# Designing a nanobody against a crAss001_48 related protein

The target is a crAss001_48 related protein from Burkholderiales.

Target sequence: MTAGLMPHELRVVHEKNELDERLAKLNSFIAGEAFAKLDWEDSKLLVRQSGLMTQLQGVLADRIARFSAKK

Starting nanobody, numbered sequentially along its chain: QVQLQESGGGLVQAGGSLRLSCTYSGQTFNIGMAGWFRQAPGKERETVATIVIRLGVPQYADAVKGRFTISRDNAKDTVYLEMNSLKPEDTAVYYCASLSLFSRGSDWDNWGQGTQVTVSS

Modelled complex:
Amino acid sequence: MTAGLMPHELRVVHEKNELDERLAKLNSFIAGEAFAKLDWEDSKLLVRQSGLMTQLQGVLADRIARFSAKK
Amino acid sequence: QVQLQESGGGLVQAGGSLRLSCTYSGQTFNIGMAGWFRQAPGKERETVATIVIRLGVPQYADAVKGRFTISRDNAKDTVYLEMNSLKPEDTAVYYCASLSLFSRGSDWDNWGQGTQVTVSS
């Protein structure tokens, strides 16, 4: 999938991969027992963070798909 | 904008059960959390339970743990509050609310009109 990509395109792939890992860890935390004990305000912020990271993940996936489609 | 409508309130004997429903409509794809709140006469509104919409993860106030269950049905754009082992002190107007992923305030973004729950002894 990364064959023939320009350096800046590879950086986007790398960014997406790191985001995937961080988002999975955040969602695991939200699904865990520690999240249920958080102050209501911190819970709201973490959920917002997860949602925004999910949206960015989708955008990066779309950008990467266009890199390959233009080859 | 999101619109919310509660239903299911009423009068019940102590020890009884009720299920509240909150149906949301409008731009619902941005809802990150939903919650149930209550306000008794002369008291401040308090959080009862919240749910993370995408993951289905609940949180509860200590006063209702083990008695109340929050759940959601994303296909129906509906959040539920199952209330069991009801006590007179659960008497209040119950409100549902939603939190947008993109708002920046500390307050919940949209509120229902409220539904009365009365628990008689």

Every structure and outcome here reflects how a prediction model sees the interface, and none comes from a laboratory measurement.

## M33I

What happens if M33, in the binder's CDR1, becomes isoleucine? Predicted binding is reduced, and the starting sequence remains the working design. Both side chains rest against target K44 and V47, so the contacts alone do not explain the difference. Flexible methionine may simply fit better than a shorter, branched residue.

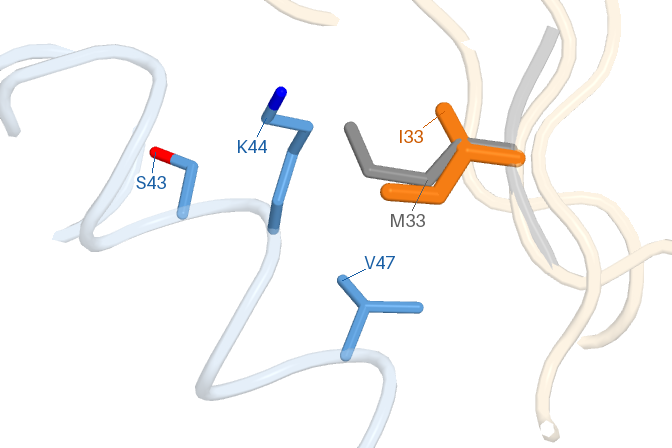
M33I beside target S43, K44 and V47, with the old side chain gray, the new one orange and target residues blue. Dashes in these pictures mark polar contacts in a single prediction; some don't hold up in repeat predictions, and the text doesn't count them.

## S106N

How does the binder fare with asparagine in place of S106 in CDR3? This mutant ranks higher and becomes the working design.

Serine offers only a backbone hydrogen bond to target K44. Asparagine keeps it, hydrogen-bonds to target R48 and to both the side chain and backbone of E41, and lies against K44 and L45. An amide can both donate and accept hydrogen bonds, which plausibly suits this patch of mixed charge. The gain seems to outweigh the loss of bonds to target R48 from the binder's S100 backbone and S103 side chain.

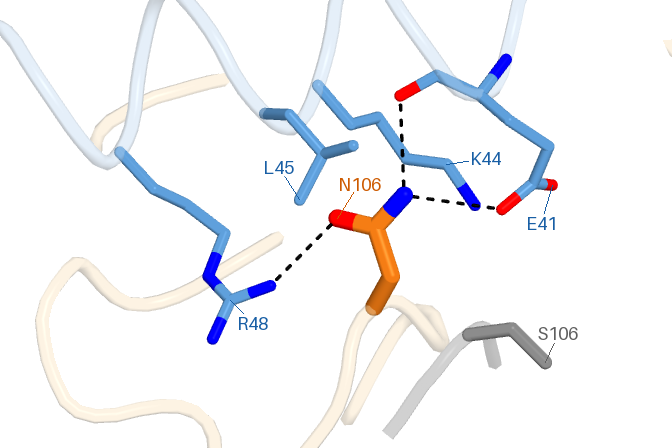
S106N with target E41, K44, L45 and R48.

## L99A+L101V+N106S

What if three CDR3 side chains shrink together, through L99A+L101V+N106S? The calculation strongly disfavors the mutant, and it is dropped. In the working design, binder L99 meets target K44 and R48, L101 meets target G51, and N106 holds its polar network. The mutant cannot be placed reliably on the target, so there are no new contacts to compare, and no single mutation can be blamed.

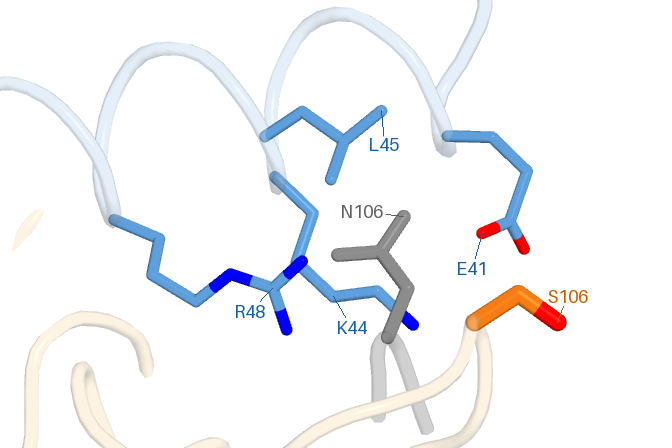
The N106S mutation with target E41, K44, L45 and R48.

## G32F+L99I+L101S

Where does G32F+L99I+L101S, spanning CDR1 and CDR3, leave the binder? Predicted binding is essentially unchanged, and the working design stays.

Binder G32 only grazes target V47, whereas phenylalanine spreads across R48, G51, L52 and Q55. Binder I99 keeps leucine's partners, but S101 gives up target G51 and hardly reaches Q55. Elsewhere, binder L55 gains target N27, F102 loses target Q55, and S103 loses its backbone bond to target R48. Gains and losses may be cancelling.

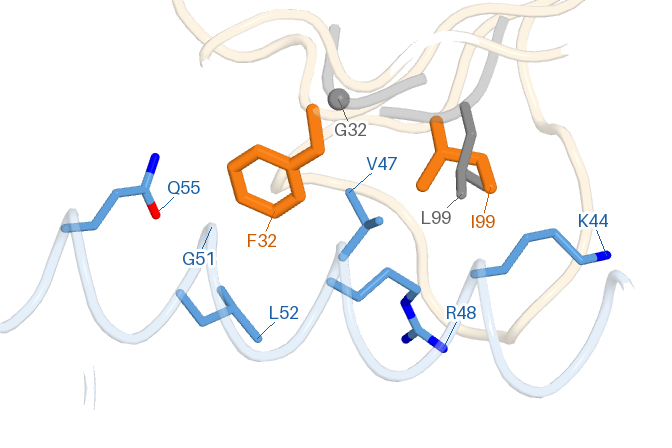
G32F and L99I with target K44, V47, R48, G51, L52 and Q55.

## N106D

With target K44 and R48 nearby, what does the negative charge of N106D do? It weakens predicted binding, so asparagine stays. Aspartate retains only the backbone bond to target K44, although binder S103 recovers its side-chain bond to R48. A likely reason is target E41: aspartate's side chain cannot donate a hydrogen bond to it, and the like charges would repel.

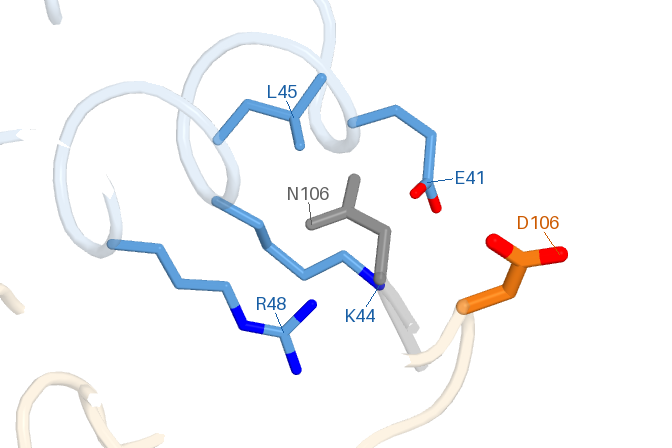
N106D with target E41, K44, L45 and R48.

## N30L+V52S+L101F

What comes of N30L+V52S+L101F, one mutation in each CDR? The mutant ranks far lower and is set aside.

Binder V52 nestles against target I30, F35 and V47, while serine keeps only V47. Binder L30 loses a faint touch with target Q55, and F101 meets only target G51, as leucine does. Elsewhere the binder gains contact with target T54 and N27, but its Q59 and F102 stop leaning on target A36 and Q55, respectively. A small polar residue facing a hydrophobic patch is a reasonable suspect, though it is not tested alone.

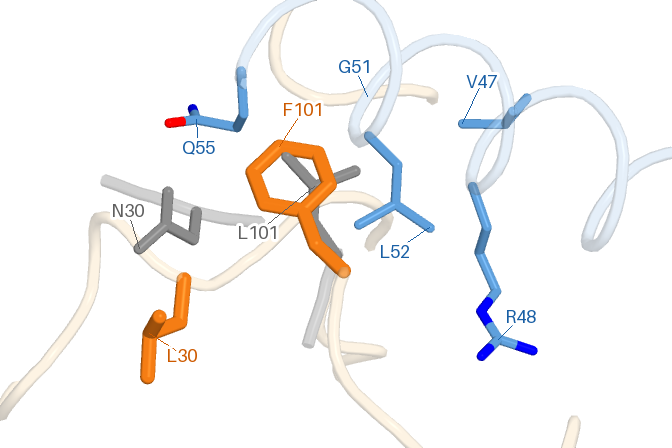
L101F and N30L with target V47, R48, G51, L52 and Q55.

## V52E+F102Q+W108D

How does the calculation respond when V52E+F102Q+W108D makes three hydrophobic binder residues polar? Predicted binding is greatly reduced, and none is kept.

Binder D108 forms salt bridges with target K44 and R48, where tryptophan simply lies against K44. But binder E52 loses target F35, and Q102 trades target Q55 for a glancing touch on R48. The nanobody shifts: its M33 picks up target F35, W40 and S43, while its T47, V57 and Q59 lose contacts in that region. New salt bridges apparently need not repay the disruption of hydrophobic packing.

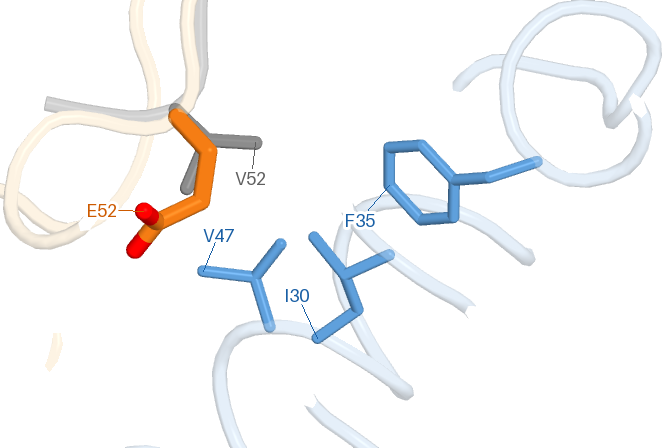
The V52E mutation with target I30, F35 and V47.

## L101V

What does binder L101V do by itself? The mutant ranks about the same, and leucine stays. Valine reaches target G51 just as leucine does. This suggests that the earlier result for L99A+L101V+N106S owes more to the other two mutations, or to the combination.

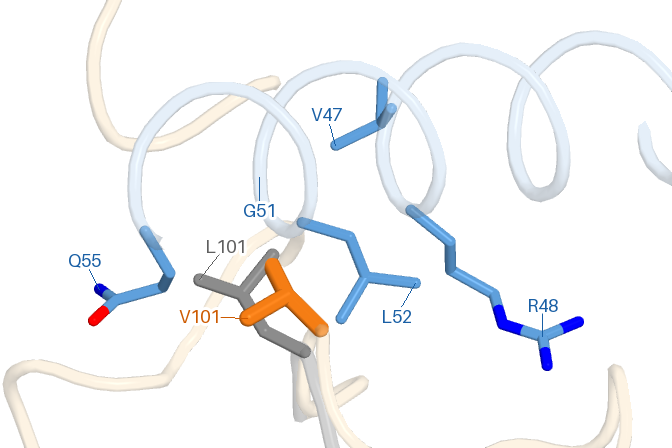
L101V with target V47, R48, G51, L52 and Q55.

## Q59F

Does an aromatic ring suit the place of Q59 in the binder's CDR2? Q59F is heavily disfavored by the calculation, so glutamine remains. Glutamine hydrogen-bonds to target S43 and to the backbone of A36 and L38, while resting against A36 and W40. Phenylalanine's ring can make none of those bonds. Their loss is the probable cause, though the mutant yields no trustworthy bound arrangement to inspect.

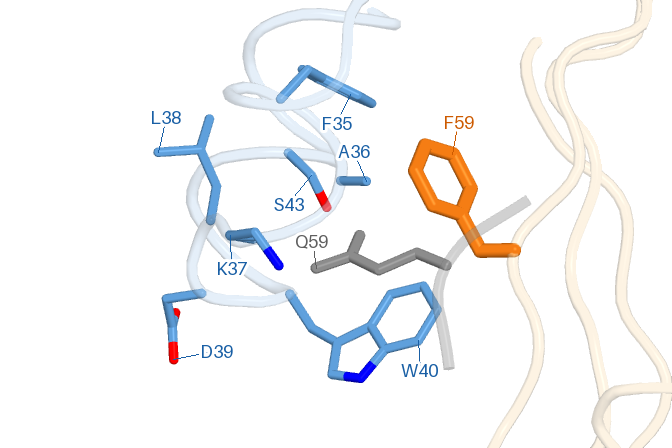
Q59F with target F35, A36, K37, L38, D39, W40 and S43.

## N30Q

What follows when N30Q lengthens an amide in CDR1 by one carbon? Predicted binding holds about level, and the mutation is not adopted. Binder N30 only brushes target Q55, and glutamine finds no consistent partner, so little is lost or gained.

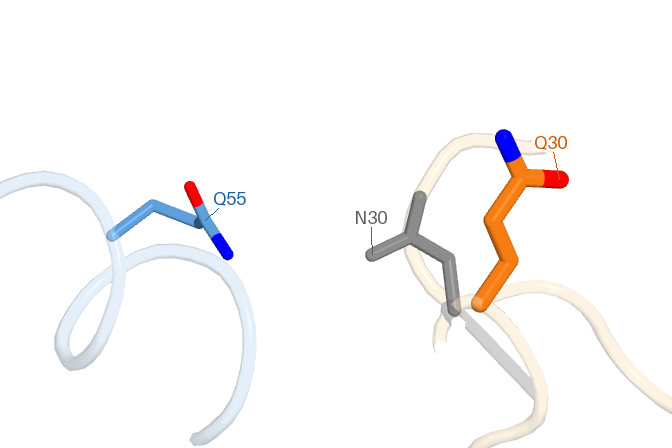
N30Q with target Q55.

## G32V

And if G32V gives the binder's CDR1 glycine a small, branched side chain? Predicted binding is improved, and V32 joins the working design.

Valine settles against target V47, which glycine scarcely reaches. CDR3 contacts change too: binder L101 now lies against target R48 and L52 and makes a backbone hydrogen bond to R48, while binder F102 loses target Q55 and G105 loses its backbone bond to R48. The benefit may come from both the direct hydrophobic contact and a reseating of the neighboring loop.

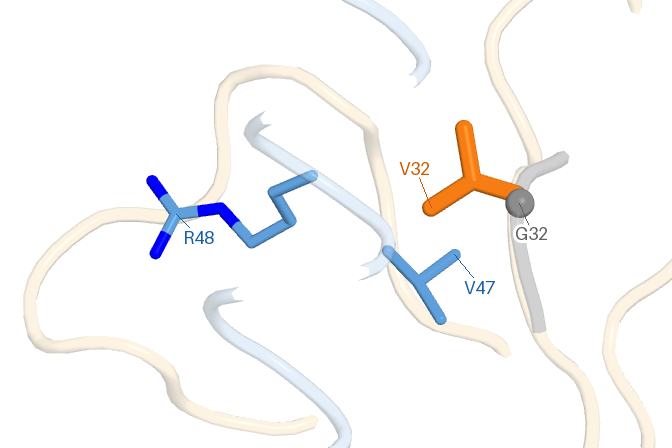
G32V with target V47 and R48.

## N106P

What is the effect of stiffening CDR3 with N106P? This mutant ranks lower and is not kept. Proline preserves the backbone bond to target K44 but none of asparagine's other contacts, and binder L101 loses its backbone bond to target R48. Serine, aspartate and proline all keep that K44 bond and all trail asparagine, which points to the amide side chain as the advantage.

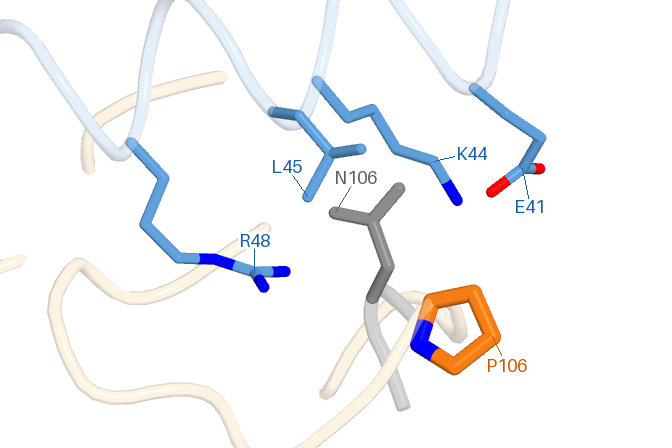
N106P with target E41, K44, L45 and R48.

## L99R

How does a long, charged side chain fare in CDR3, with L99R? Predicted binding falls sharply, and leucine is retained. Binder L99 lies along target K44 and R48, whose long stems offer nonpolar surface. The mutant docks differently, with arginine against target W40 instead. Repulsion among the positive charges, perhaps with crowding, could explain the move.

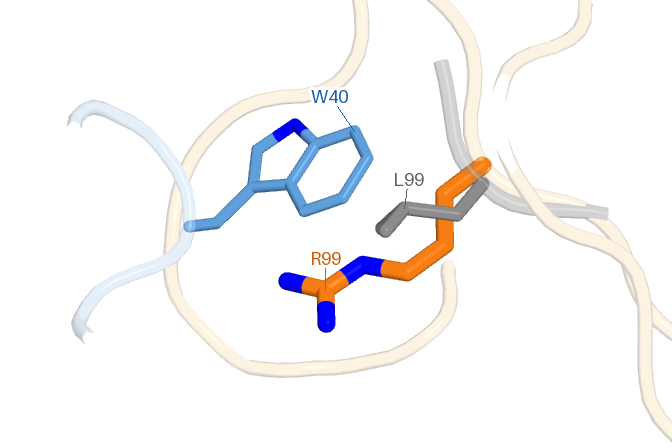
L99R with target W40, the old binder laid onto the new pose.

## D107Y

Does it matter if binder D107 becomes tyrosine? The ranking hardly moves, and aspartate stays. Either residue only skims target K44, so the ring appears to find no useful surface. Binder L101 loses its backbone bond to target R48, at no evident cost.

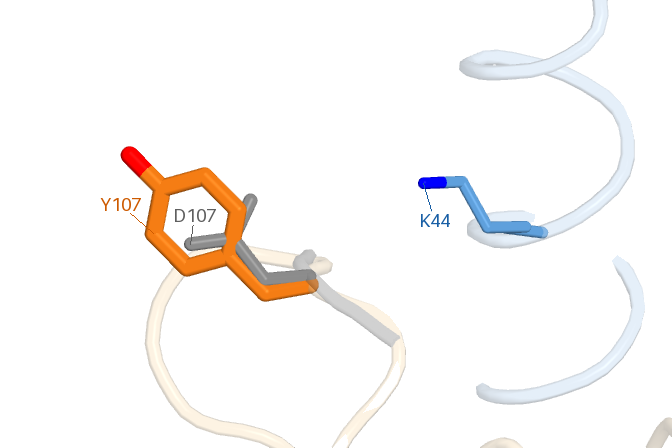
D107Y with target K44.

## R54S+V57A+L101V

What happens when R54S+V57A+L101V trims side chains in CDR2 and CDR3? The calculation favors this mutant, and all three mutations enter the working design.

Binder S54 gives up arginine's hydrogen bond to target N27 and has no regular partner. Binder A57 meets target I30 in place of A31 and F35, and V101 keeps all of leucine's contacts. Elsewhere, binder N30 gains a hydrogen bond to target Q55, V52 regains target I30, and S103 settles against target R48. Smaller side chains may let the loops seat more closely, but the credit belongs to the set.

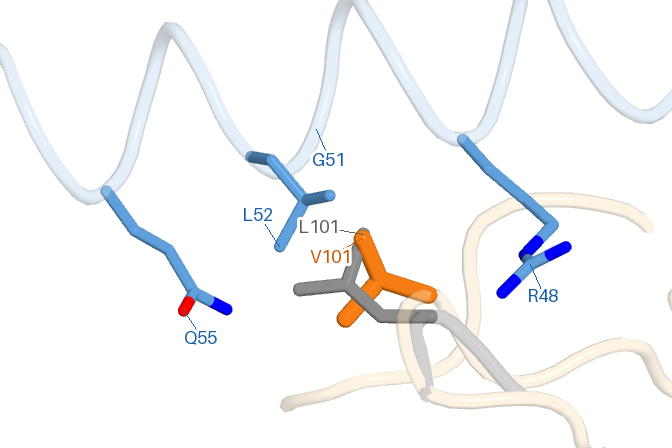
The L101V mutation with target R48, G51, L52 and Q55.

## T50P

What does proline do in place of T50, in the binder's CDR2? It leaves predicted binding about where it is, so threonine remains. Both residues sit against target W40, suggesting that compact shape matters more here than a hydroxyl. Binder Q59 adds packing with target F35 and a hydrogen bond to its backbone, without clear benefit.

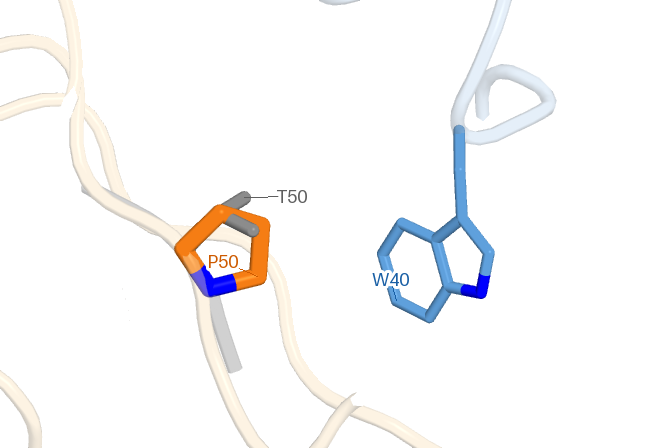
T50P with target W40.

## P58G

How does loosening CDR2 with P58G turn out? The mutant is neither favored nor disfavored, and proline stays. Both residues lie at the fringe of target A36. Binder A57 loses its contact with target I30, which seems to matter little.

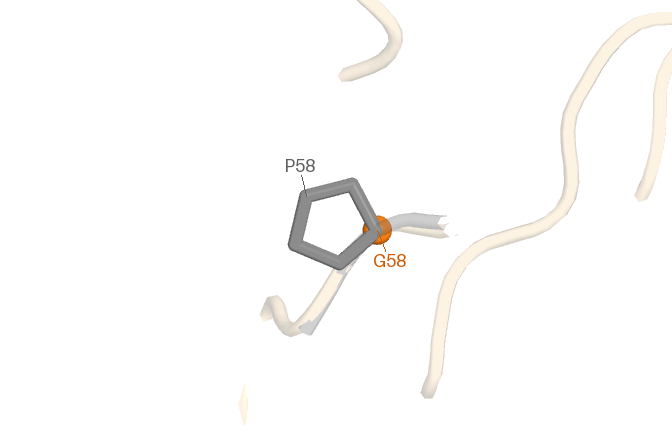
P58G, with no target residue close enough to be drawn.

## G32V+R54S+V57A+L101V+S106N

Where do the retained mutations lead? Together they give the best design overall, which ranks far higher than the start and has a confidently predicted interface.

Final sequence: QVQLQESGGGLVQAGGSLRLSCTYSGQTFNIVMAGWFRQAPGKERETVATIVISLGAPQYADAVKGRFTISRDNAKDTVYLEMNSLKPEDTAVYYCASLSVFSRGNDWDNWGQGTQVTVSS

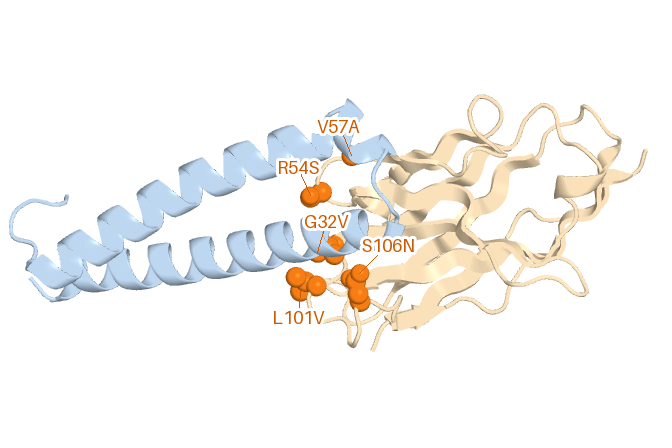
The whole final complex, with the target pale blue, the binder pale orange and side chains that differ from the start as orange spheres.

What, then, does this mostly helical site want from a binder? The predictions favor amides at two binder positions. N106 ties together target E41, K44, L45 and R48, and Q59 hydrogen-bonds to target S43 and the L38 backbone while lying against A36 and W40.

Around them, the predictions favor nonpolar packing: binder V32 against target V47, M33 against target K44 and V47, and L99 along target K44 and R48. Binder V52, facing target I30, F35 and V47, probably belongs in this group, as may the aromatic F102 and W108, but these change only in combinations. There is more freedom at binder position 101, which takes leucine or valine, and at 50, which takes threonine or proline. Small residues at binder 54 and 57 are favored together with V101, while the single mutations at 30, 58 and 107 make little difference.

In the binder, the calculation disfavors serine, aspartate or proline at 106, isoleucine at 33, and especially phenylalanine at 59, arginine at 99 and the combinations that make 52 polar. Although the target presents K44 and R48, neither mutant that adds negative charge beside them is favored. The predictions prefer to meet them with neutral hydrogen-bonding groups and well-fitted hydrophobic side chains.